Target, a tetratricopeptide repeat protein from Haemophilus (possibly one domain of it): SFQSTAWADTLEQQFQQGLTAYEQSDYQTAFKLWLPVAEQGYAEAKFNLSVMYAKGQGVKQDDVEAVKWYRKAAEQGVANAQVILGFSYLLGKGVQVNKSLAKEWFGKACD

Starting binder, a nanobody of 113 residues: EVQLVESGGGVVQPGGSLRLSCVASRIKLSDRIIAWYRQTPGNQRDWLATILGLGITFYADSVKGRFTVSRDNAKNTVYLQMNSLRPEDTALYYCRDLLRGYWGQGTLVTVSS

Predicted complex (target, then binder):
Amino acid sequence: SFQSTAWADTLEQQFQQGLTAYEQSDYQTAFKLWLPVAEQGYAEAKFNLSVMYAKGQGVKQDDVEAVKWYRKAAEQGVANAQVILGFSYLLGKGVQVNKSLAKEWFGKACD
Amino acid sequence: EVQLVESGGGVVQPGGSLRLSCVASRIKLSDRIIAWYRQTPGNQRDWLATILGLGITFYADSVKGRFTVSRDNAKNTVYLQMNSLRPEDTALYYCRDLLRGYWGQGTLVTVSS
């Protein structure tokens, strides 16, 4: 039967299945499972996709795409993503260097 | 009570290597953003390296290529591998839970011939 709690359980189940795959280095499966979860707004999945792009795990390495997903997770308050976005602006990784924005994002991570 | 403890410091000749360890009580380091800093007498602590979730790392220019930060979740330990050590690397080394502000007590590294 279709219920709202069944949908939420399925989303969390799919997230956890992606984590299991990731821990076994099955990055193609992890990416396939996490992408739709992230597109549905799950902040931790957005963060995990951003790392996969940053490291080239299951997808071609791409710092610009990684920053795109880091930003989405950071806007939802994921502290790891906020710190990484700060370093990305500090070091010019996937974005142009901007020390003011770096400081701003580091500050948000401490909130 | 959370406490971070550094170890692995010692005396080493220029060009040598050391591996520092950071362990914690009562928290899982895999859930934390852990950074390494160092301090010489009379100076502020200098940031060296940070490790974040799923193994993303960043390094200060002064140590990039020589130092590597890593994490062993099974041992609840963060490491700093220091290669090609120079006399200017002589310092007290600290790990820090970056967002919560916890510091360890430090481990001394001396690089001299």

The site was largely helical and rich in nonpolar side chains. At one end lay the target's Tyr22, Phe47, Asn48, Val51 and Lys55, in the middle Asn80, Val83, Ile84 and Phe87, and beyond them Leu91, Phe106 and Ala109. The starting nanobody met it mainly through CDR2, helped by Ile33 in CDR1, Trp47 in the framework and Leu99 in CDR3. Numbering runs sequentially along each chain and follows no antibody scheme.

All structures and binding outcomes here are computer predictions, not measurements. Each trial edited the best design so far, called the current lead, and was compared with it.

The first trial was L52I, at a CDR2 leucine that packed against the target's Val83 and Ile84. The edit was predicted to strengthen binding and was carried forward. Ile52 touched the target's Asn80, Ile84 and Phe87, and the binder's Leu99 reached Val83, although the backbone of its Gly53 lost a hydrogen bond to Asn80. Isoleucine branches closer to the backbone than leucine, a shape that may have fitted this surface better.

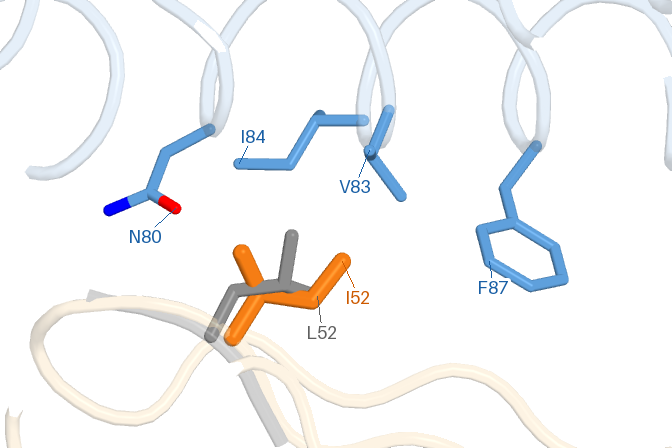
L52I, with the old side chain in gray, the new one in orange and the target's Asn80, Val83, Ile84 and Phe87 in blue. Only one of the repeated predictions is pictured each time, with dashes for its possible hydrogen bonds; only those that persist from model to model count as bonds in the text.

Next came L54G+G55A+I56N. The binder's Leu54 lay against the target's Tyr22 and Val51 and made a backbone hydrogen bond to Lys55. Gly55 only grazed that lysine, while Ile56 packed on it and on Val51 and Ile84. Predicted binding weakened sharply, and the binder could not be placed with confidence. Removing two hydrophobic side chains at once was a plausible cause, but no single edit could be blamed.

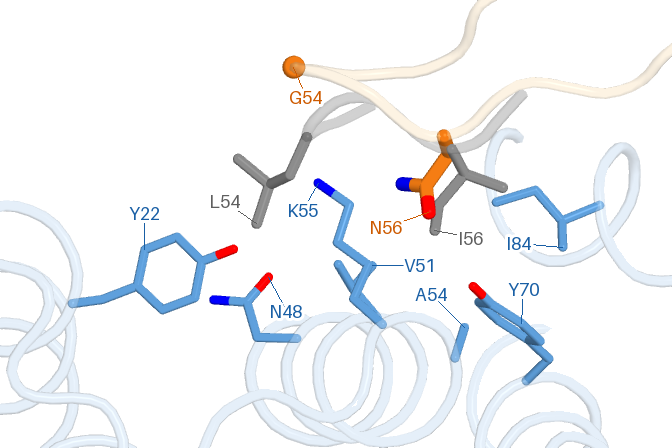
I56N and L54G, with the target's Tyr22, Asn48, Val51, Lys55 and Ile84.

G53L added a side chain where the binder's glycine scarcely met the target's Asn80. Binding was predicted to strengthen, and this design became the current lead. Leu53 packed against the target's Phe47 and Asn80, while Ile52 lost contact with Phe87. The leucine probably covered surface that glycine had left bare.

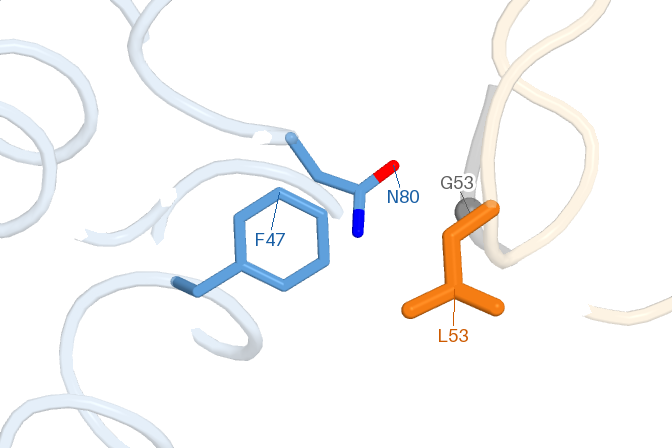
G53L, with the target's Phe47 and Asn80.

I56V shortened the isoleucine resting on the target's Val51, Lys55 and Ile84. Predicted binding stayed about the same, so the edit was not kept. Val56 still packed on Val51 and Ile84, and the backbone of the binder's Gly55 gained a hydrogen bond to Lys55. A smaller branched, nonpolar side chain apparently sufficed.

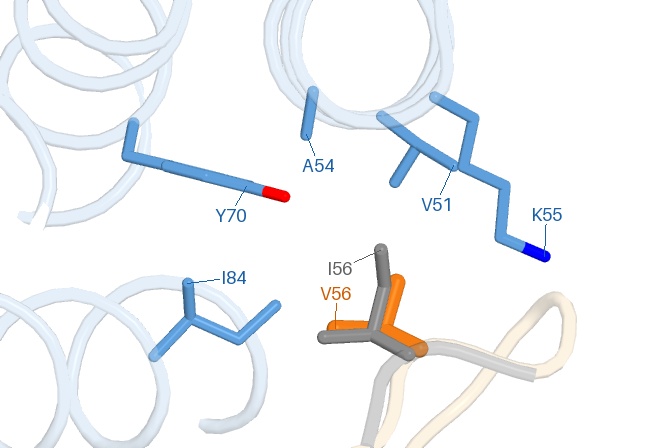
I56V, with the target's Val51, Lys55 and Ile84.

G55D put an acid in place of the glycine that brushed the target's Lys55. It made little difference to predicted binding, and the current lead stood. Asp55 remained just as marginal a contact. Opposite charges can attract, but being neighbors does not guarantee a salt bridge.

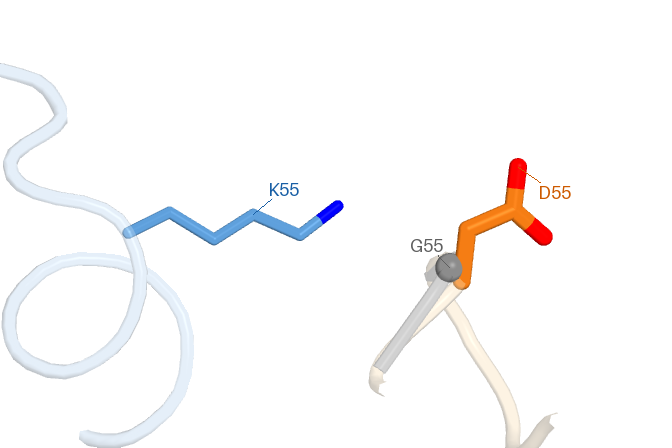
G55D, with the target's Lys55.

L53E replaced the leucine lying against the target's Phe47 and Asn80. The edit was predicted to weaken binding and was dropped. Glu53 still touched Phe47 and formed a hydrogen bond to Asn80. That bond probably failed to repay the cost of drawing a charged group out of water and toward an aromatic ring.

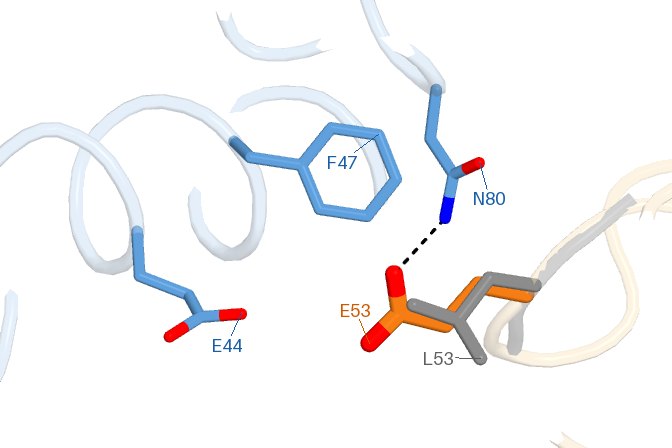
L53E, with the target's Glu44, Phe47 and Asn80.

In the L54K trial, the outgoing leucine contacted the target's Tyr22, Asn48 and Val51, with its backbone bonded to Lys55. Predicted binding weakened, so the lysine was not adopted. Lys54 retained Val51 and the backbone bond but lost Tyr22 and Asn48, and the binder's Trp47 came away from the target's Leu91. A slender, charged chain seemed to fill this spot less well than leucine.

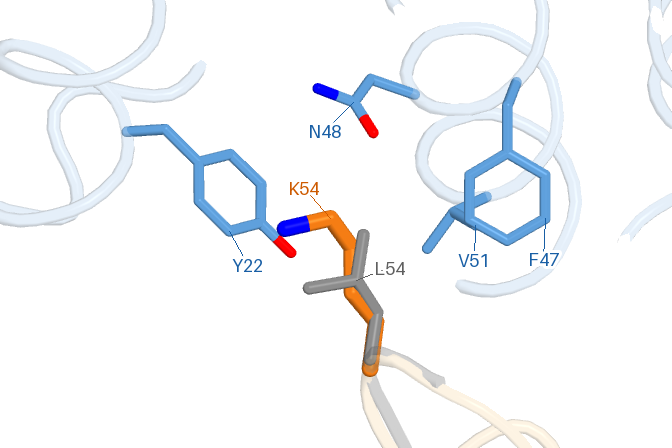
L54K, with the target's Tyr22, Phe47, Asn48 and Val51.

L54F+G55D+L98F changed the same leucine, the glycine beside the target's Lys55, and a CDR3 leucine that touched the target's Phe87. Together they were predicted to strengthen binding, and all three entered the current lead. Phe54 kept the leucine's contacts and added the target's Phe47, while Phe98 spread across Val83, Phe87 and Phe106. Asp55 again hardly engaged Lys55. Since G55D alone had been neutral, the gain probably came from broader aromatic packing, though neither phenylalanine was tested separately.

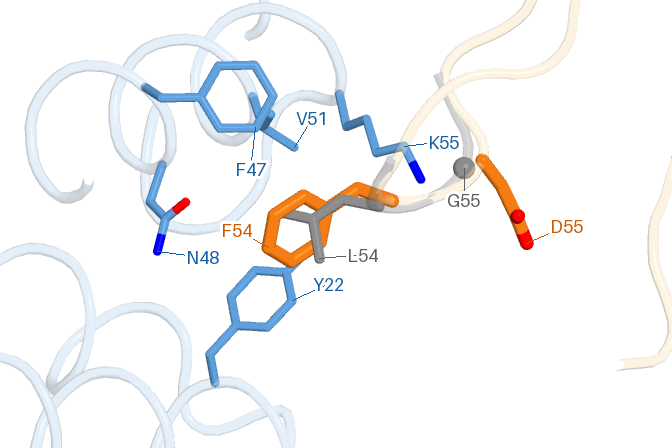
L54F and G55D, with the target's Tyr22, Phe47, Asn48, Val51 and Lys55.

I33D+I52L+I56V altered three isoleucines. Ile33 sat on the target's Asn80 and Val83, Ile52 on Asn80 and Ile84, and Ile56 on Val51, Lys55 and Ile84. The set was predicted to weaken binding greatly and was discarded. Asp33 made only faint contact, Leu52 shifted back to Val83 and Ile84, and Val56 let go of Lys55. I56V had been tolerated earlier, so suspicion fell on the charge at position 33 and the reversal of L52I.

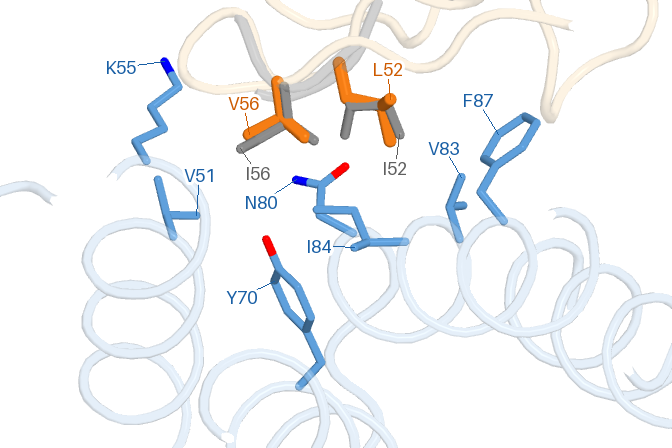
I56V and I52L, with the target's Val51, Lys55, Asn80, Val83 and Ile84.

I56D introduced an acid where the binder packed on the target's Val51, Lys55 and Ile84. A large loss of predicted binding ruled it out. Asp56 formed a hydrogen bond to the target's Tyr70 but gave up the isoleucine's packing, and the binder's Ile52 lost Asn80. Set beside the harmless valine, this suggested that nonpolar character mattered more here than exact size.

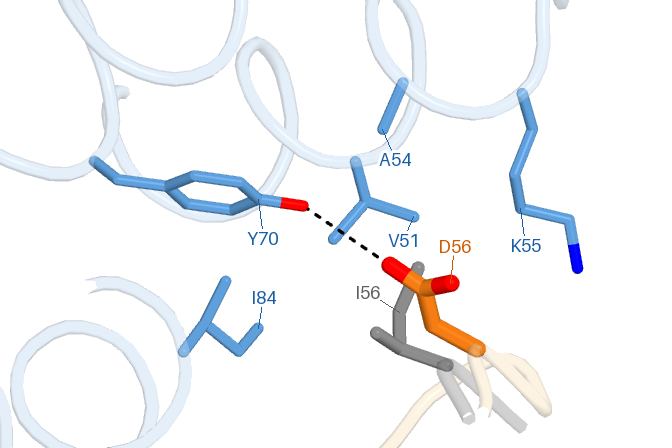
I56D, with the target's Val51, Lys55, Tyr70 and Ile84.

L99S changed the CDR3 leucine that lay on the target's Val83 and Ala109. Binding was predicted to be much weaker, and the leucine stayed. Ser99 only skimmed the target's Ala109 and Cys110. The binder's Leu53 gained a backbone hydrogen bond to Asn80 and Phe98 reached Cys110, but Trp47 lost Leu91 and Ile56 lost Lys55 and Ile84. Leu99 may therefore have helped seat the whole nanobody.

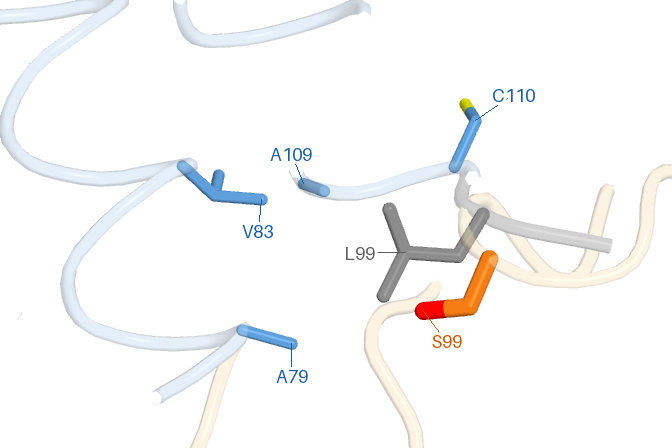
L99S, with the target's Ala79, Val83, Ala109 and Cys110.

With I52N, an amide replaced the side chain touching the target's Asn80 and Ile84. This was predicted to weaken binding severely and was not kept. Asn52 made little contact with the target's Phe47 and Ile84, and the binder's Phe54 lost Asn48. A polar group without a hydrogen-bond partner was probably costly in these nonpolar surroundings.

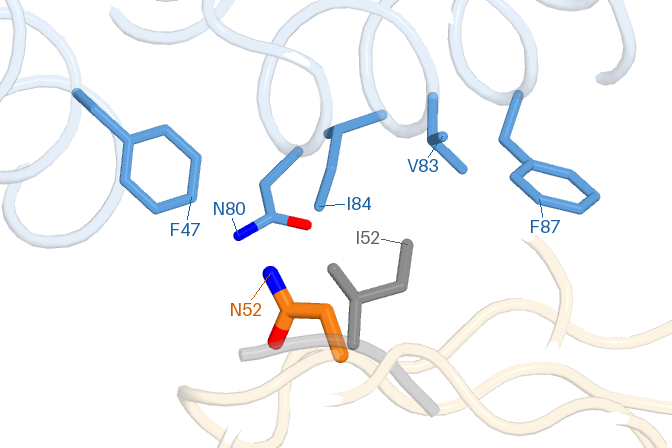
I52N, with the target's Phe47, Asn80, Val83, Ile84 and Phe87.

I52L+L53P+F58N involved the same isoleucine, the leucine on the target's Phe47 and Asn80, and a phenylalanine spanning the target's Ile84, Phe87 and Leu91. Predicted binding fell steeply, leaving the current lead in place. Leu52 traded Asn80 for Val83, and Pro53 held only Asn80. Asn58 kept Phe87 and Leu91 and bonded to the target's Lys93, but lost Ile84. Giving up the aromatic ring may have hurt, although the edits' effects could not be separated.

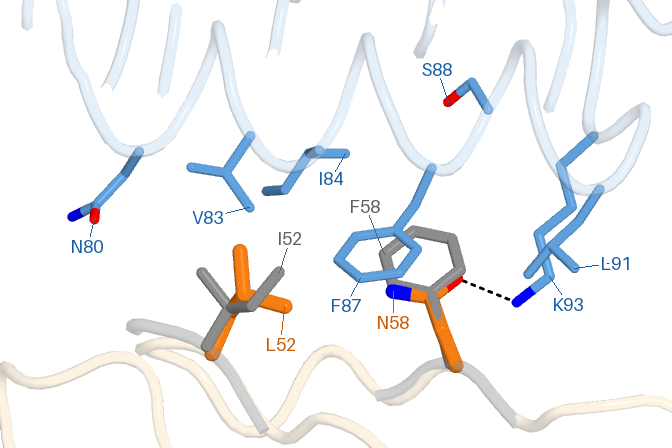
F58N and I52L, with the target's Asn80, Val83, Ile84, Phe87, Leu91 and Lys93.

The following trial was L53F+I56L+Y59I. The binder's Leu53 touched the target's Phe47 and Asn80, Ile56 touched Val51, Lys55 and Ile84, and Tyr59 was barely within reach of Leu91. The combination was predicted to weaken binding and was set aside. Phe53 lost Asn80, Leu56 lost Val51, and Ile59 stayed peripheral. The binder's Trp47 and Phe58 picked up Leu90 and Lys93 respectively, while Ile52 lost Asn80 and Phe54 lost the target's Phe47. All the new side chains were hydrophobic, so their shapes may have been the problem.

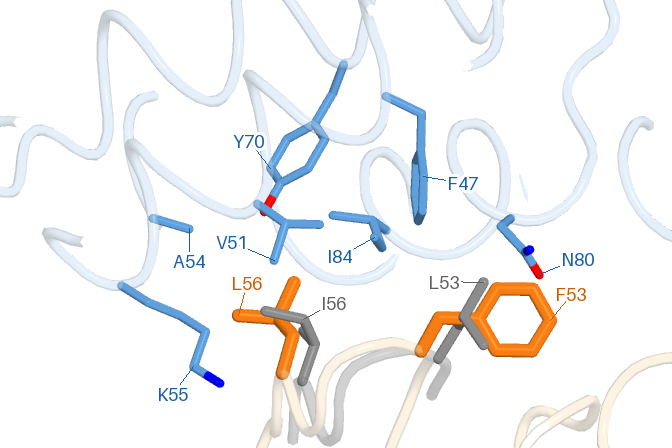
I56L and L53F, with the target's Phe47, Val51, Lys55, Asn80 and Ile84.

I52A cut the side chain on the target's Asn80 and Ile84 down to a methyl group. Predicted binding was essentially unchanged, and the current lead kept its isoleucine. Ala52 still touched Ile84. This implied that asparagine had suffered from its polarity more than from lost packing. The contacts did not explain why isoleucine had beaten leucine yet only matched alanine.

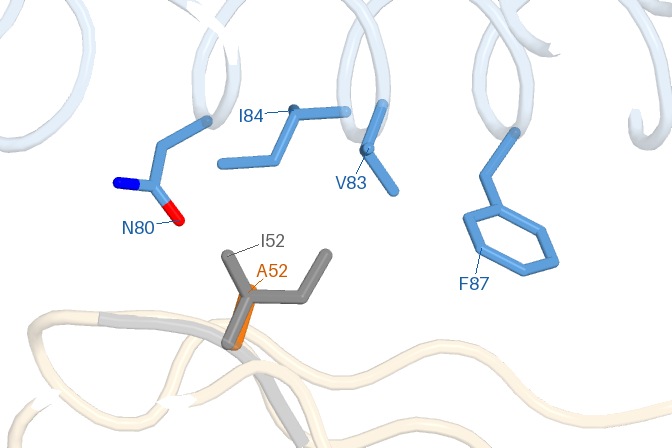
I52A, with the target's Asn80, Val83, Ile84 and Phe87.

I33K replaced the CDR1 isoleucine lying on the target's Asn80 and Val83. It was predicted to weaken binding greatly and went no further. Lys33 kept both contacts, added Ala79 and formed a hydrogen bond to Asn80, and the binder's Arg100 bonded to the backbone of the target's Cys110. However, Ile52 lost Asn80 and Ile56 lost Lys55 and Ile84. The long, charged side chain may have gained local contacts at the expense of the fit of CDR2.

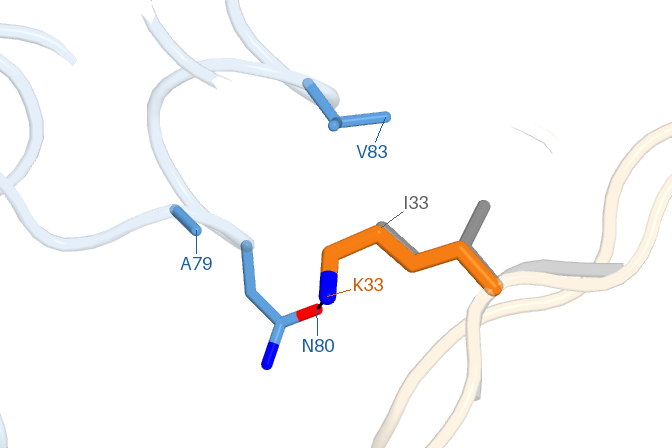
I33K, with the target's Ala79, Asn80 and Val83.

L53V+Y59A+L99E changed the leucine on the target's Phe47 and Asn80, the tyrosine near Leu91, and the leucine on Val83 and Ala109. Predicted binding was far weaker, and none of the edits was retained. Val53 preserved its predecessor's contacts and Ala59 remained marginal, but Glu99 left the nonpolar patch and only grazed the target's Ala79 and Asn80. The binder's Ile56 also lost Lys55. Given the serine result, L99E was the likeliest cause.

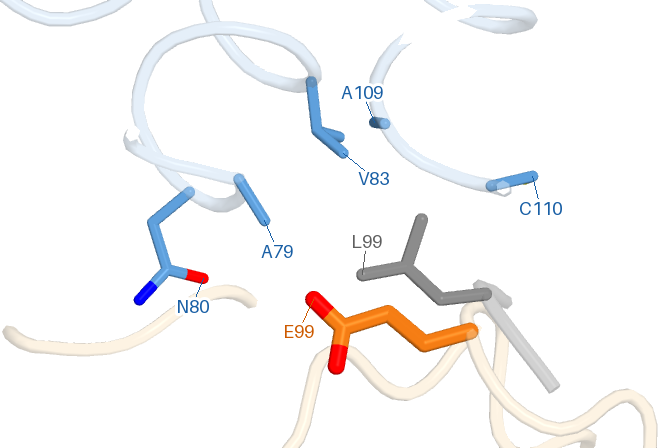
L99E, with the target's Ala79, Asn80, Val83, Ala109 and Cys110.

L53P was then tried alone, again at the leucine touching the target's Phe47 and Asn80. It left predicted binding about level and was not adopted. Pro53 packed only on Asn80, so reaching Phe47 from here seemed dispensable, perhaps because Phe54 now covered it or because proline stiffened the loop. The result also pointed to I52L, F58N or their interplay with proline as the source of the earlier loss.

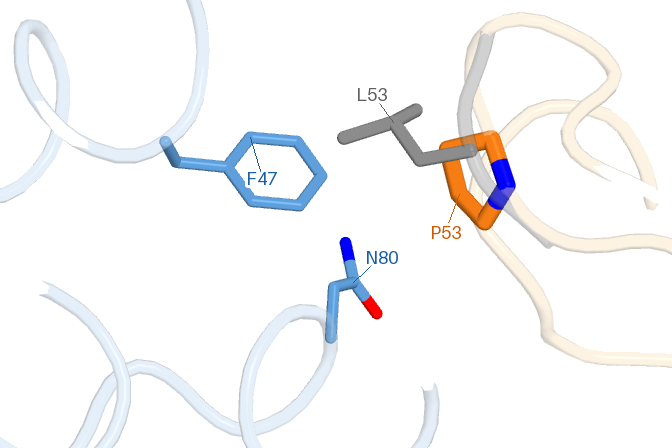
L53P, with the target's Phe47 and Asn80.

F54L+I56L+L99N edited the phenylalanine on the target's Tyr22, Phe47, Asn48 and Val51, the isoleucine on Val51, Lys55 and Ile84, and the leucine on Val83 and Ala109. Binding was predicted to weaken sharply, so the current lead remained. Leu54 lost Phe47, Leu56 kept the isoleucine's contacts, and Asn99 touched the target only lightly. The binder's Leu53 also lost Asn80. The result fitted a need for a hydrophobic residue at position 99, though the other edits may have contributed.

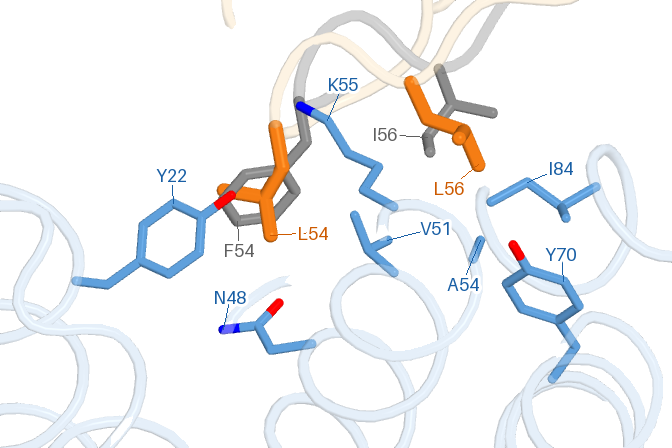
F54L and I56L, with the target's Tyr22, Asn48, Val51, Lys55 and Ile84.

The best design overall carried L52I+G53L+L54F+G55D+L98F. It had a confidently modelled interface and was predicted to bind far more strongly than the starting nanobody.

Its sequence: EVQLVESGGGVVQPGGSLRLSCVASRIKLSDRIIAWYRQTPGNQRDWLATIILFDITFYADSVKGRFTVSRDNAKNTVYLQMNSLRPEDTALYYCRDFLRGYWGQGTLVTVSS

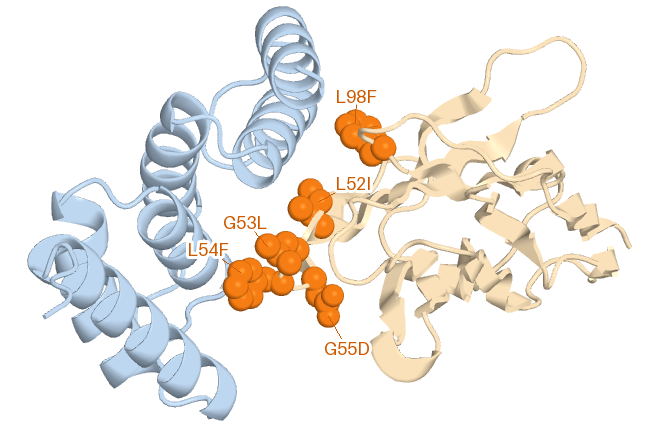
The whole final complex, with the target in pale blue, the binder in pale orange and the side chains that differ from the start as orange spheres.

For this target, the predictions favor broad, well-fitted nonpolar packing. In the binder's CDR2, they favor a large hydrophobic residue at position 54 against the target's Tyr22, Phe47, Asn48 and Val51, and isoleucine or valine at 56 against Val51 and Ile84. Position 52 suits isoleucine or alanine, and 53 suits leucine or proline, while 55 accepts either glycine or aspartate. Outside CDR2, the predictions support keeping Ile33 on the target's Asn80 and Val83, and Leu99 on Val83 and Ala109. The binder's Trp47, Thr50, Phe58 and Phe98 gather around the target's Phe87, although their individual contributions were not isolated.

The predictions argue against the charged or polar replacements tried at binder positions 33, 52, 53, 54, 56 and 99. Even when such a side chain found a new hydrogen bond, the design was predicted to bind more weakly than the one with a nonpolar residue in that place.